Mutational analysis of a nanobody designed against a Cereibacter changlensis RskA-domain protein

The starting design was a 121-residue nanobody that lay with all three CDR loops against strands and adjoining loops of its target, the anti-sigma K factor RskA C-terminal domain-containing protein of Cereibacter changlensis. All structures and binding effects described here were inferred by computation, not observed experimentally.

Target sequence: MAVEPRPAAPALTATLSATAEPLTFAASYDAATEELTVTHTAGPNPGADSSYELWVIVGAGAPASLGLIDAQTVTRNLPALTPGATLAVSREPLGGSPDGAPTEVLVSGVVTSS

Starting nanobody: QVQLQESGGGLVQPGGSLRLSCAASGRTISDYLASWFRQAPGKEREFVAVALAGTGTTFYADSVQGRFTVSRDDAKNTVYLQMNSLKPEDTAVYYCAIGKGFKKESKYDYWGQGTQVTVSS

Predicted complex (target, then binder):
């Protein structure tokens, strides 16, 4: 009977929230698949004329879009995410940011090792 | 009703430093982005720096990167701008703002009255 190593839990997580804002998202990152999963865990959906957009910020870099959050759970391929990056969700015009930068940043969270 | 009051402006020689403060009252700023904008004579107001709510992650205009540092002390309901290596081009009225607008001034909800910074020999 060989001793089987336990599978590692997802290596990285973030909670995107604000103190007075009910809106919350939970993020988990699987380094083996390089997939980031983001779940809308609390708070309202965007209004009919707006969208939520997901952003990653690494170091001093500009926010990079990871696309819209248009379902309760979305999955994105994101190579090489590391602890210390910031994830953020913005409110955008319907269809997303018109200029490649967040319009209204609602919540953010720091990616940490779990 | 939110009020923002900037302080710390003044006259300084090139290469000098100033630290601006922005005291907020009437509302806790912890859920808002905190930013600085500036307006030089004859120019449109421009983004200088922003600190995100919660994380405190900071972003700067290219013209001030490496010289200015924005910070926030949510317990004191106050935003700061440390300005080092000042140049005559930094001469402007500096405005504190809170909101959700990242770099877009039209998306900031509350604005201070401004404080003058003059960099001149």
């Amino acid at each position: 009977m060989a001793v089987e190593p336990r599978p590692a839990a997802p290596a990285l997580t973030a909670t995107l929230s604000a103190t007075a804002e009910p809106l919350t998202f939970a993020a988990s990152y699987d380094a083996a698949t390089e997939e980031l999963t983001v779940t809308h865990t609390a708070g309202p959906n965007p209004g009919a004329d707006s969208s939520y957009e997901l952003w990653v910020i690494v170091g001093a870099g500009a926010p990079a879009s990871l696309g819209l959050i248009d379902a309760q759970t979305v999955t994105r391929n994101l190579p090489a995410l590391t602890p210390g990056a910031t994830l953020a969700v913005s409110r955008e015009p319907l269809g997303g940011s018109p200029d490649g930068a967040p319009t209204e940043v609602l919540v953010s969270g720091v990616v940490t090792s779990s | 009703q939110v009020q923002l009051q900037e302080s710390g402006g003044g006259l300084v020689q090139p290469g000098g430093s100033l630290r601006l403060s922005c005291a907020a009252s009437g509302r806790t700023i912890s859920d808002y982005l905190a930013s600085w904008f500036r307006q030089a004579p004859g120019k449109e107001r421009e983004f200088v720096a922003v600190a995100l709510a919660g994380t405190g992650t900071t972003f700067y205009a290219d013209s001030v990167q490496g010289r200015f540092t924005v910070s926030r002390d949510d317990a004191k309901n106050t935003v700061y701008l440390q300005m080092n290596s000042l140049k005559p081009e930094d001469t402007a009225v500096y405005y504190c703002a809170i909101g959700k607008g990242f770099k877009k001034e039209s998306k900031y909800d509350y604005w201070g009255q401004g404080t003058q910074v003059t960099v001149s020999s």

Residues were numbered sequentially along each chain, without an antibody scheme. In CDR1, Asp31 met target Thr19 and Ala20, and Leu33 rested on target Val105. CDR2 covered target Thr86 and Ser108 to Val110, with binder Phe59 reaching target Ile57 and Pro63. In CDR3, Lys100 paired its backbone with target Val105 and formed a salt bridge with target Glu21, while Phe102 lay on a nonpolar patch. Each candidate was made from, and compared with, the best design so far, termed the parent sequence.

(1) K104E reversed the charge of a CDR3 lysine that formed a salt bridge with target Asp99 and a hydrogen bond with target Thr103. The candidate was favored by the calculation and became the parent sequence. The glutamate lost both bonds and only grazed Thr103. Binder Thr57 gained packing against target Thr86, and binder Phe59 shifted from target Ile57 to Ala62. The lysine's bonds were apparently dispensable, perhaps because exposed polar pairs barely repay the cost of displacing water.

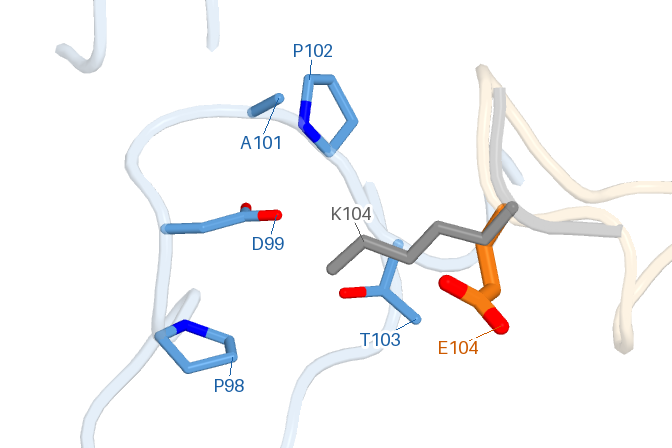
K104E near target Asp99 and Thr103, with the old side chain in gray, the new one in orange and target residues in blue. Here and below, any dashes link polar atoms that lie close in one sampled model; the text counts only contacts that most of the models share.

(2) E104R put a positive charge back at this position, where glutamate only brushed target Thr103. This candidate was predicted to bind more weakly. Arginine restored the salt bridge to target Asp99 and hydrogen-bonded to target Thr103 and the Ala101 backbone, but binder Thr57 lost its packing on target Thr86. A long cationic side chain here may have drawn the nanobody into a slightly poorer seating.

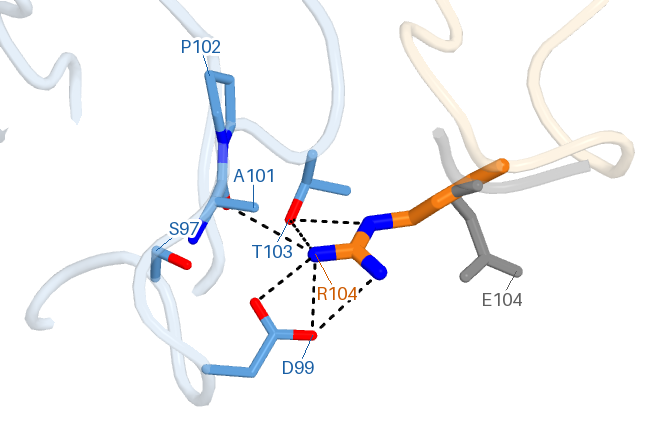
E104R beside target Asp99, Ala101 and Thr103.

(3) K103F placed an aromatic ring in CDR3, where the lysine lightly touched target Ala101. The candidate came out far behind in the prediction and could not be placed reliably on the target. This peripheral position probably suited a flexible, charged side chain better than a ring needing burial.

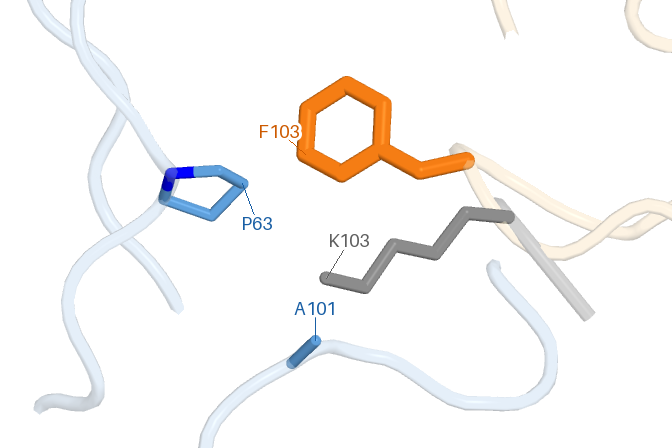
K103F with target Pro63 and Ala101.

(4) D31V and T58A were made together. Binder Asp31 lay against target Thr19 and hydrogen-bonded to it and to the Ala20 backbone, while Thr58 in CDR2 skimmed target Gly59 and Ala60. By the model, the candidate was much less likely to bind, and no dependable complex emerged. Valine's side chain cannot make the aspartate's hydrogen bonds, a plausible cause, although the mutations were not separated.

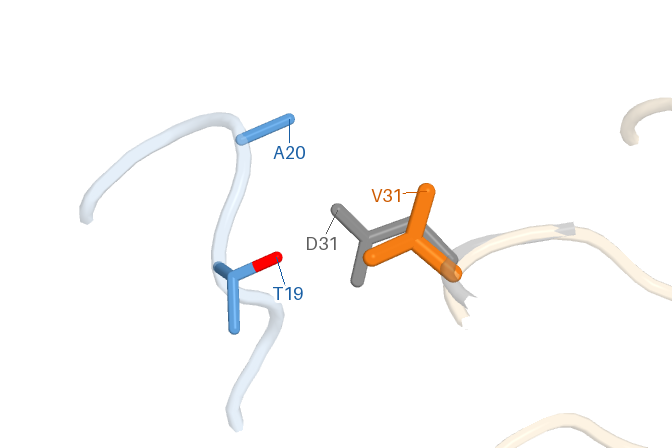
D31V laid onto the parent's pose, beside target Thr19 and Ala20.

(5) T55S and F102H changed two packing residues. Thr55 in CDR2 rested on target Thr86, Ser108, Gly109 and Val110, and Phe102 in CDR3 on target Pro63, Pro102 and Val105. The modelled interaction became much weaker, with no well-defined binding mode. Serine lacks threonine's methyl group and histidine is more polar than phenylalanine, so either could have eroded nonpolar packing.

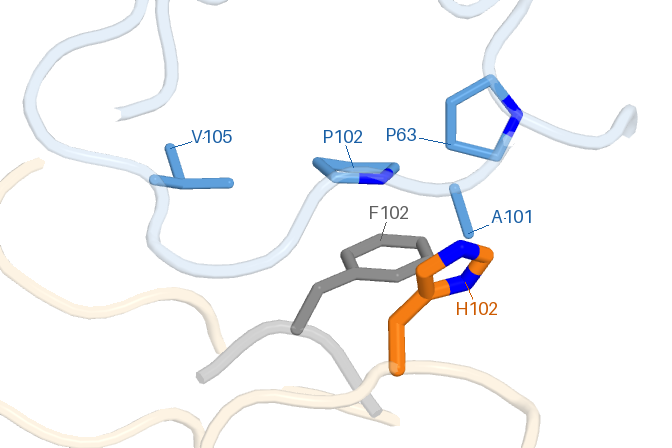
F102H among target Pro63, Pro102 and Val105.

(6) D31G removed the CDR1 side chain that engaged target Thr19 and Ala20. The calculation strongly disfavored it and left the nanobody's position uncertain. As a lone mutation, it pointed to a real role for the aspartate, probably in anchoring that target loop, though glycine may also have loosened CDR1.

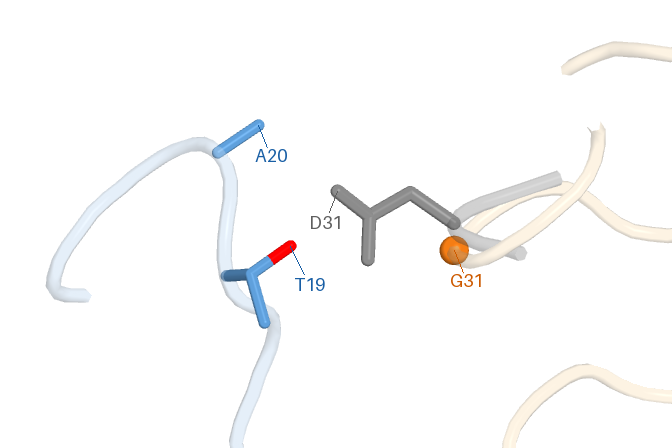
D31G superimposed on the parent's pose, with target Thr19 and Ala20.

(7) F102W enlarged the CDR3 ring lying on target Pro63, Pro102 and Val105. Predicted binding was far weaker, and no trustworthy arrangement was found. Aromatic rings generally pack well against proline, so the likelier problem was that the indole's size or shape did not fit this patch.

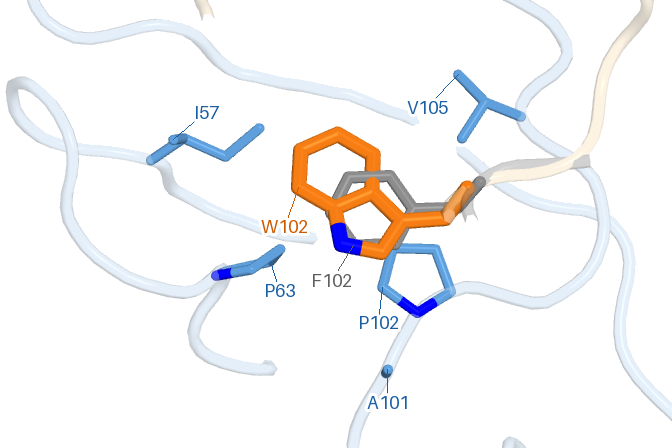
F102W with target Ile57, Pro63, Pro102 and Val105.

(8) L33N replaced the CDR1 leucine resting on target Val105, and E104T replaced the CDR3 glutamate that grazed target Thr103. The candidate was predicted to bind much more tightly and became the parent sequence. Binder Asn33 hydrogen-bonded to the Val105 backbone, while the new threonine remained marginal. Binder Leu52 now packed against target Val105, and binder Thr55 and Lys100 gained hydrogen bonds to target Ser108 and the Leu106 backbone, respectively; binder Asp31 lost its bond to target Thr19. Satisfying an exposed backbone group on the target strand may explain the gain, but neither mutation was tested alone.

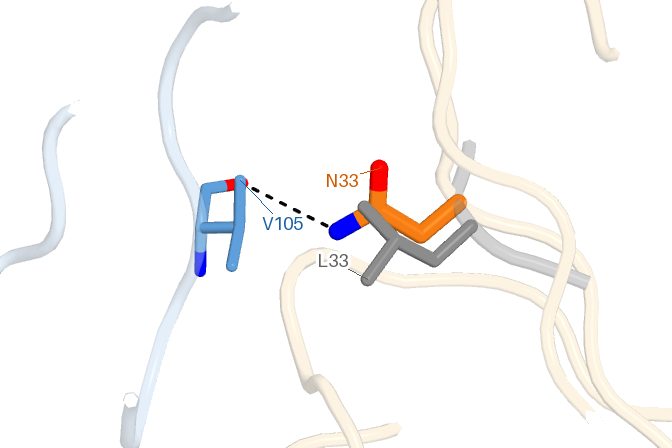
L33N next to target Val105.

(9) D31E, T55N and F102R altered all three loops. Binder Asp31 held target Thr19 and Ala20, binder Thr55 covered target Ser108 to Val110, and binder Phe102 occupied the proline and valine patch while pairing its backbone with target Thr103. The candidate fell far behind in the prediction, without a credible docking. A charge on the nonpolar patch was a likely liability, though the other mutations may have contributed.

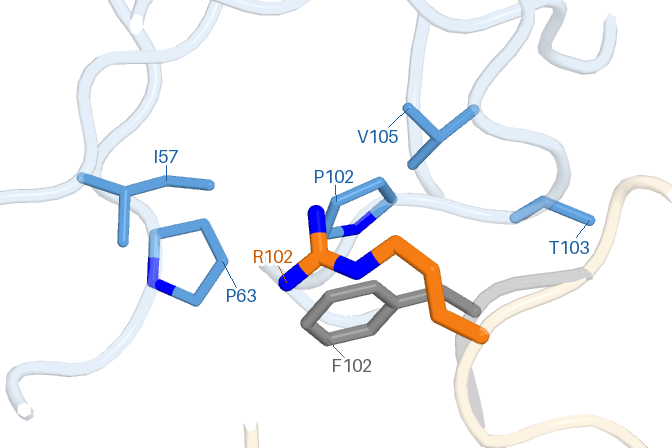
F102R laid onto the parent's pose, near target Pro63, Pro102, Thr103 and Val105.

(10) N33L and T55Q replaced binder residues that hydrogen-bonded to the target's Val105 backbone and Ser108, respectively. The pair was heavily disfavored by the calculation, which settled on no clear orientation. Leucine could not keep the asparagine's bond, and glutamine may have been too long to lie close against the strand at target Gly109.

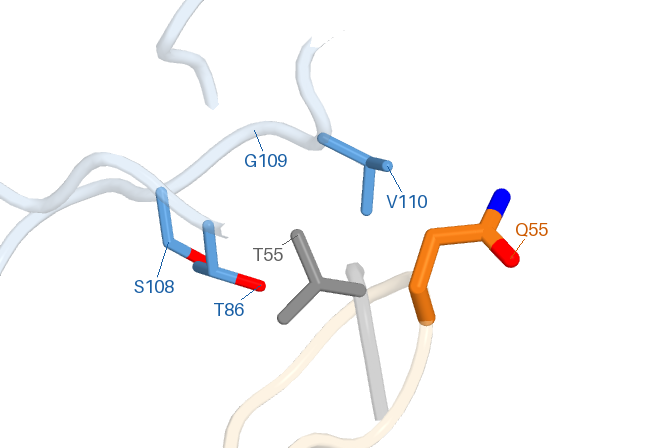
T55Q with target Thr86, Ser108, Gly109 and Val110.

(11) G54V added a branched side chain at a CDR2 glycine that had no lasting target contact. The modelled interaction weakened sharply. The valine only brushed target Ser17, Ala18 and Ser108. Binder Asp31 regained its bond to target Thr19, and CDR2 packing was reshuffled, with binder Phe59 replacing binder Thr57 on target Ile57. These mixed changes did not explain so large a loss.

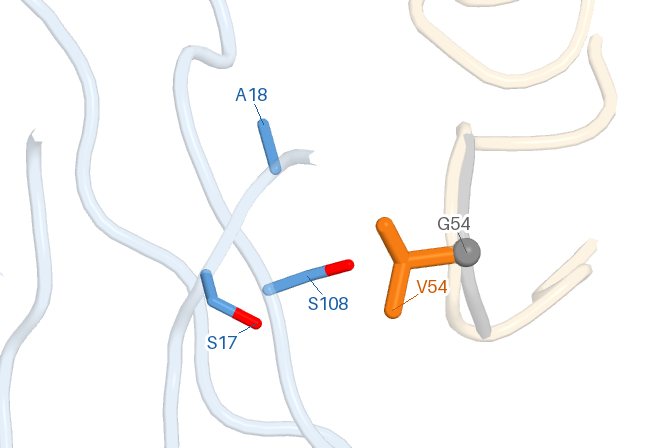
G54V near target Ser17, Ala18 and Ser108.

(12) T55L, K100Y and F102I were combined. Binder Thr55 bonded to target Ser108, binder Lys100 to the backbone of target Val105 and Leu106, and binder Phe102 covered the nonpolar patch. The model rated binding much less likely and gave no reliable complex. Loss of the threonine hydroxyl, crowding by tyrosine or loss of the flat phenyl ring could each have been responsible.

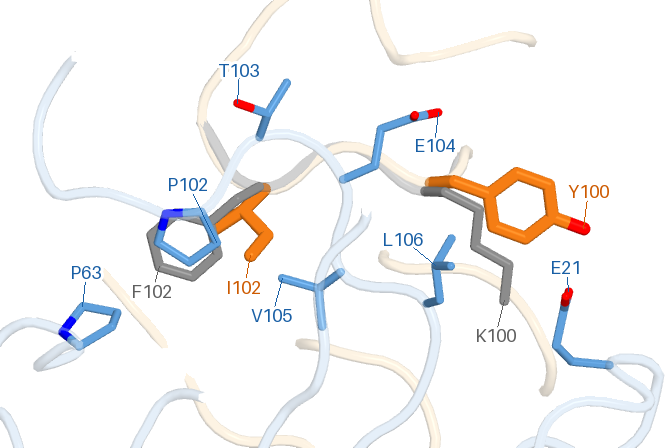
K100Y and F102I overlaid on the parent's pose, with target Glu21, Pro63 and Pro102 to Leu106.

(13) N33V, K100H and F102M changed three binder residues that converged on target Val105, the first two through hydrogen bonds and the last through packing. This candidate was predicted to bind far more weakly, and its placement was unresolved. The mutations probably disturbed the grip on that strand, in unknown proportions.

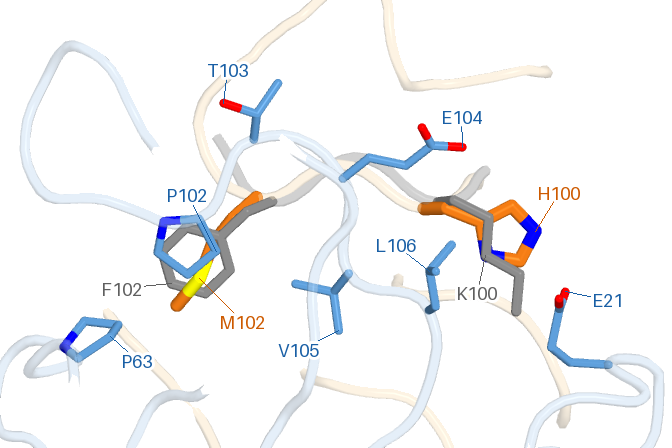
F102M and K100H beside target Glu21, Pro63, Val105 and Leu106.

(14) Y32D and A34L changed CDR1 residues without persistent target contacts, and K103R replaced the CDR3 lysine that skimmed target Ala101. The candidate came out about level in the prediction, and the parent sequence was retained. Neither CDR1 residue engaged the target. The arginine formed a salt bridge with target Asp99 and lay against Ala101, while binder Lys100 lost its bond to target Leu106. Again, reaching Asp99 brought no evident net benefit, though opposing effects may have cancelled.

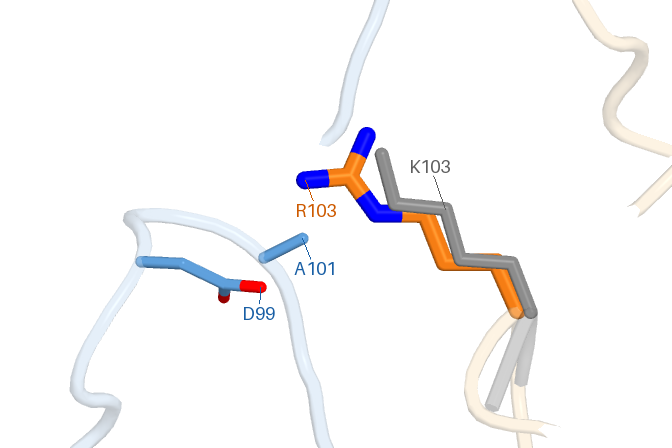
K103R with target Asp99 and Ala101.

(15) T58P introduced proline at a CDR2 position that had no stable target contact in the parent sequence. The calculation disfavored it. The proline lightly touched target Gly59 and Ala60, and binder framework residue Tyr60 came to rest on Ala60. These modest contacts may not have offset the backbone restriction in an otherwise unchanged loop.

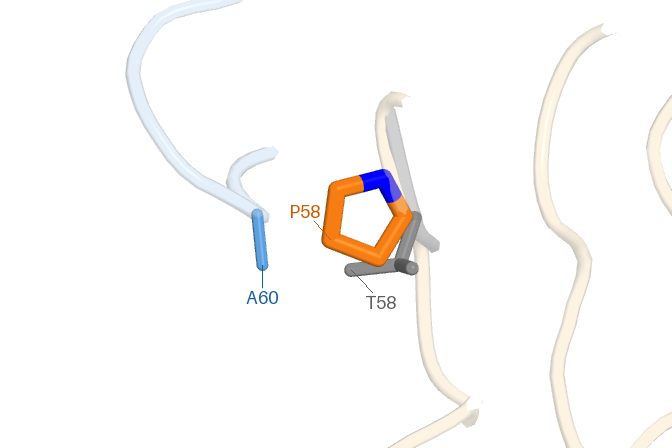
T58P beside target Ala60.

(16) G54V and T58P in CDR2 were joined by Y108F in CDR3; none of the replaced residues contacted the target consistently. The candidate came out ahead in the prediction and was carried forward. Binder Val54 now packed against target Ala18, and binder Pro58 and Tyr60 against target Ala60, while binder Phe108 made no lasting contact. Binder Asp31 recovered its bond to target Thr19, and binder Thr55 its packing on target Thr86. The CDR2 mutations, each disfavored alone, may together have shaped the loop to meet both alanines, although an indirect effect of Y108F could not be excluded.

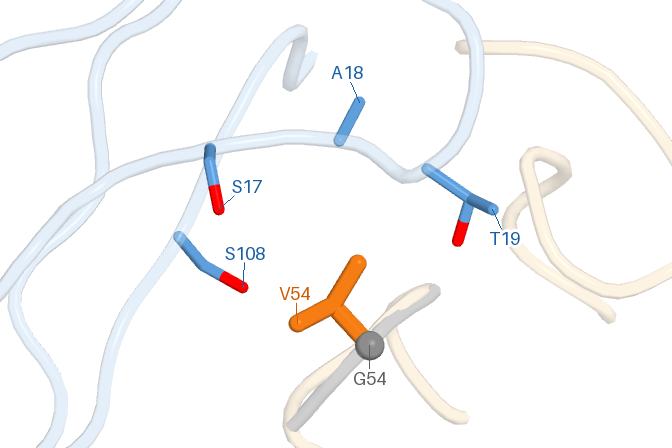
G54V with target Ser17, Ala18, Thr19 and Ser108.

This last candidate was the best overall. It carried L33N, G54V, T58P, K104T and Y108F, had a confidently modelled interface, and was predicted to bind much more tightly than the starting design.

Final nanobody: QVQLQESGGGLVQPGGSLRLSCAASGRTISDYNASWFRQAPGKEREFVAVALAVTGTPFYADSVQGRFTVSRDDAKNTVYLQMNSLKPEDTAVYYCAIGKGFKTESKFDYWGQGTQVTVSS

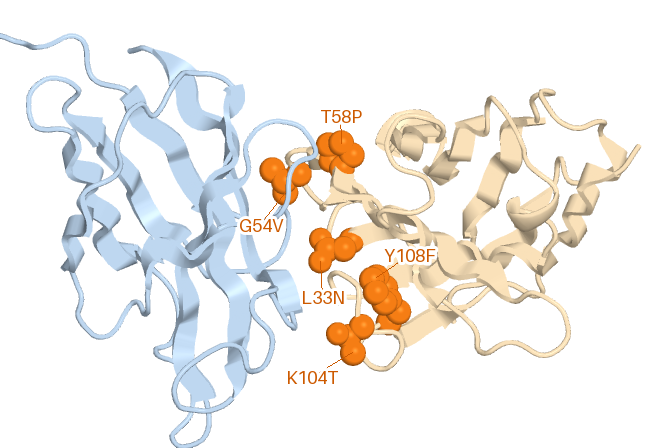
The final complex, with the target in pale blue, the nanobody in pale orange and side chains that differ from the start as orange spheres.

Overall, the predictions favored a binder that hydrogen-bonded along the target backbone at Thr103 and Val105 and covered the neighboring nonpolar surface. On the binder, this meant a short amide at position 33, backbone pairing from Lys100, and phenylalanine at 102 against target Pro63, Pro102 and Val105. Binder Asp31 supplied a hydrogen-bond acceptor for target Thr19 and Ala20, and binder Thr55 a compact, hydroxyl-bearing side chain at target Ser108, although positions 33, 55 and 100 were only changed alongside others. Small nonpolar residues at binder positions 54 and 58 were favored only as the valine and proline pair, together with Y108F. The predictions argued against removing binder Asp31, replacing Phe102 even with tryptophan, placing phenylalanine at binder position 103, or using a long cationic side chain at binder position 104 to reach target Asp99.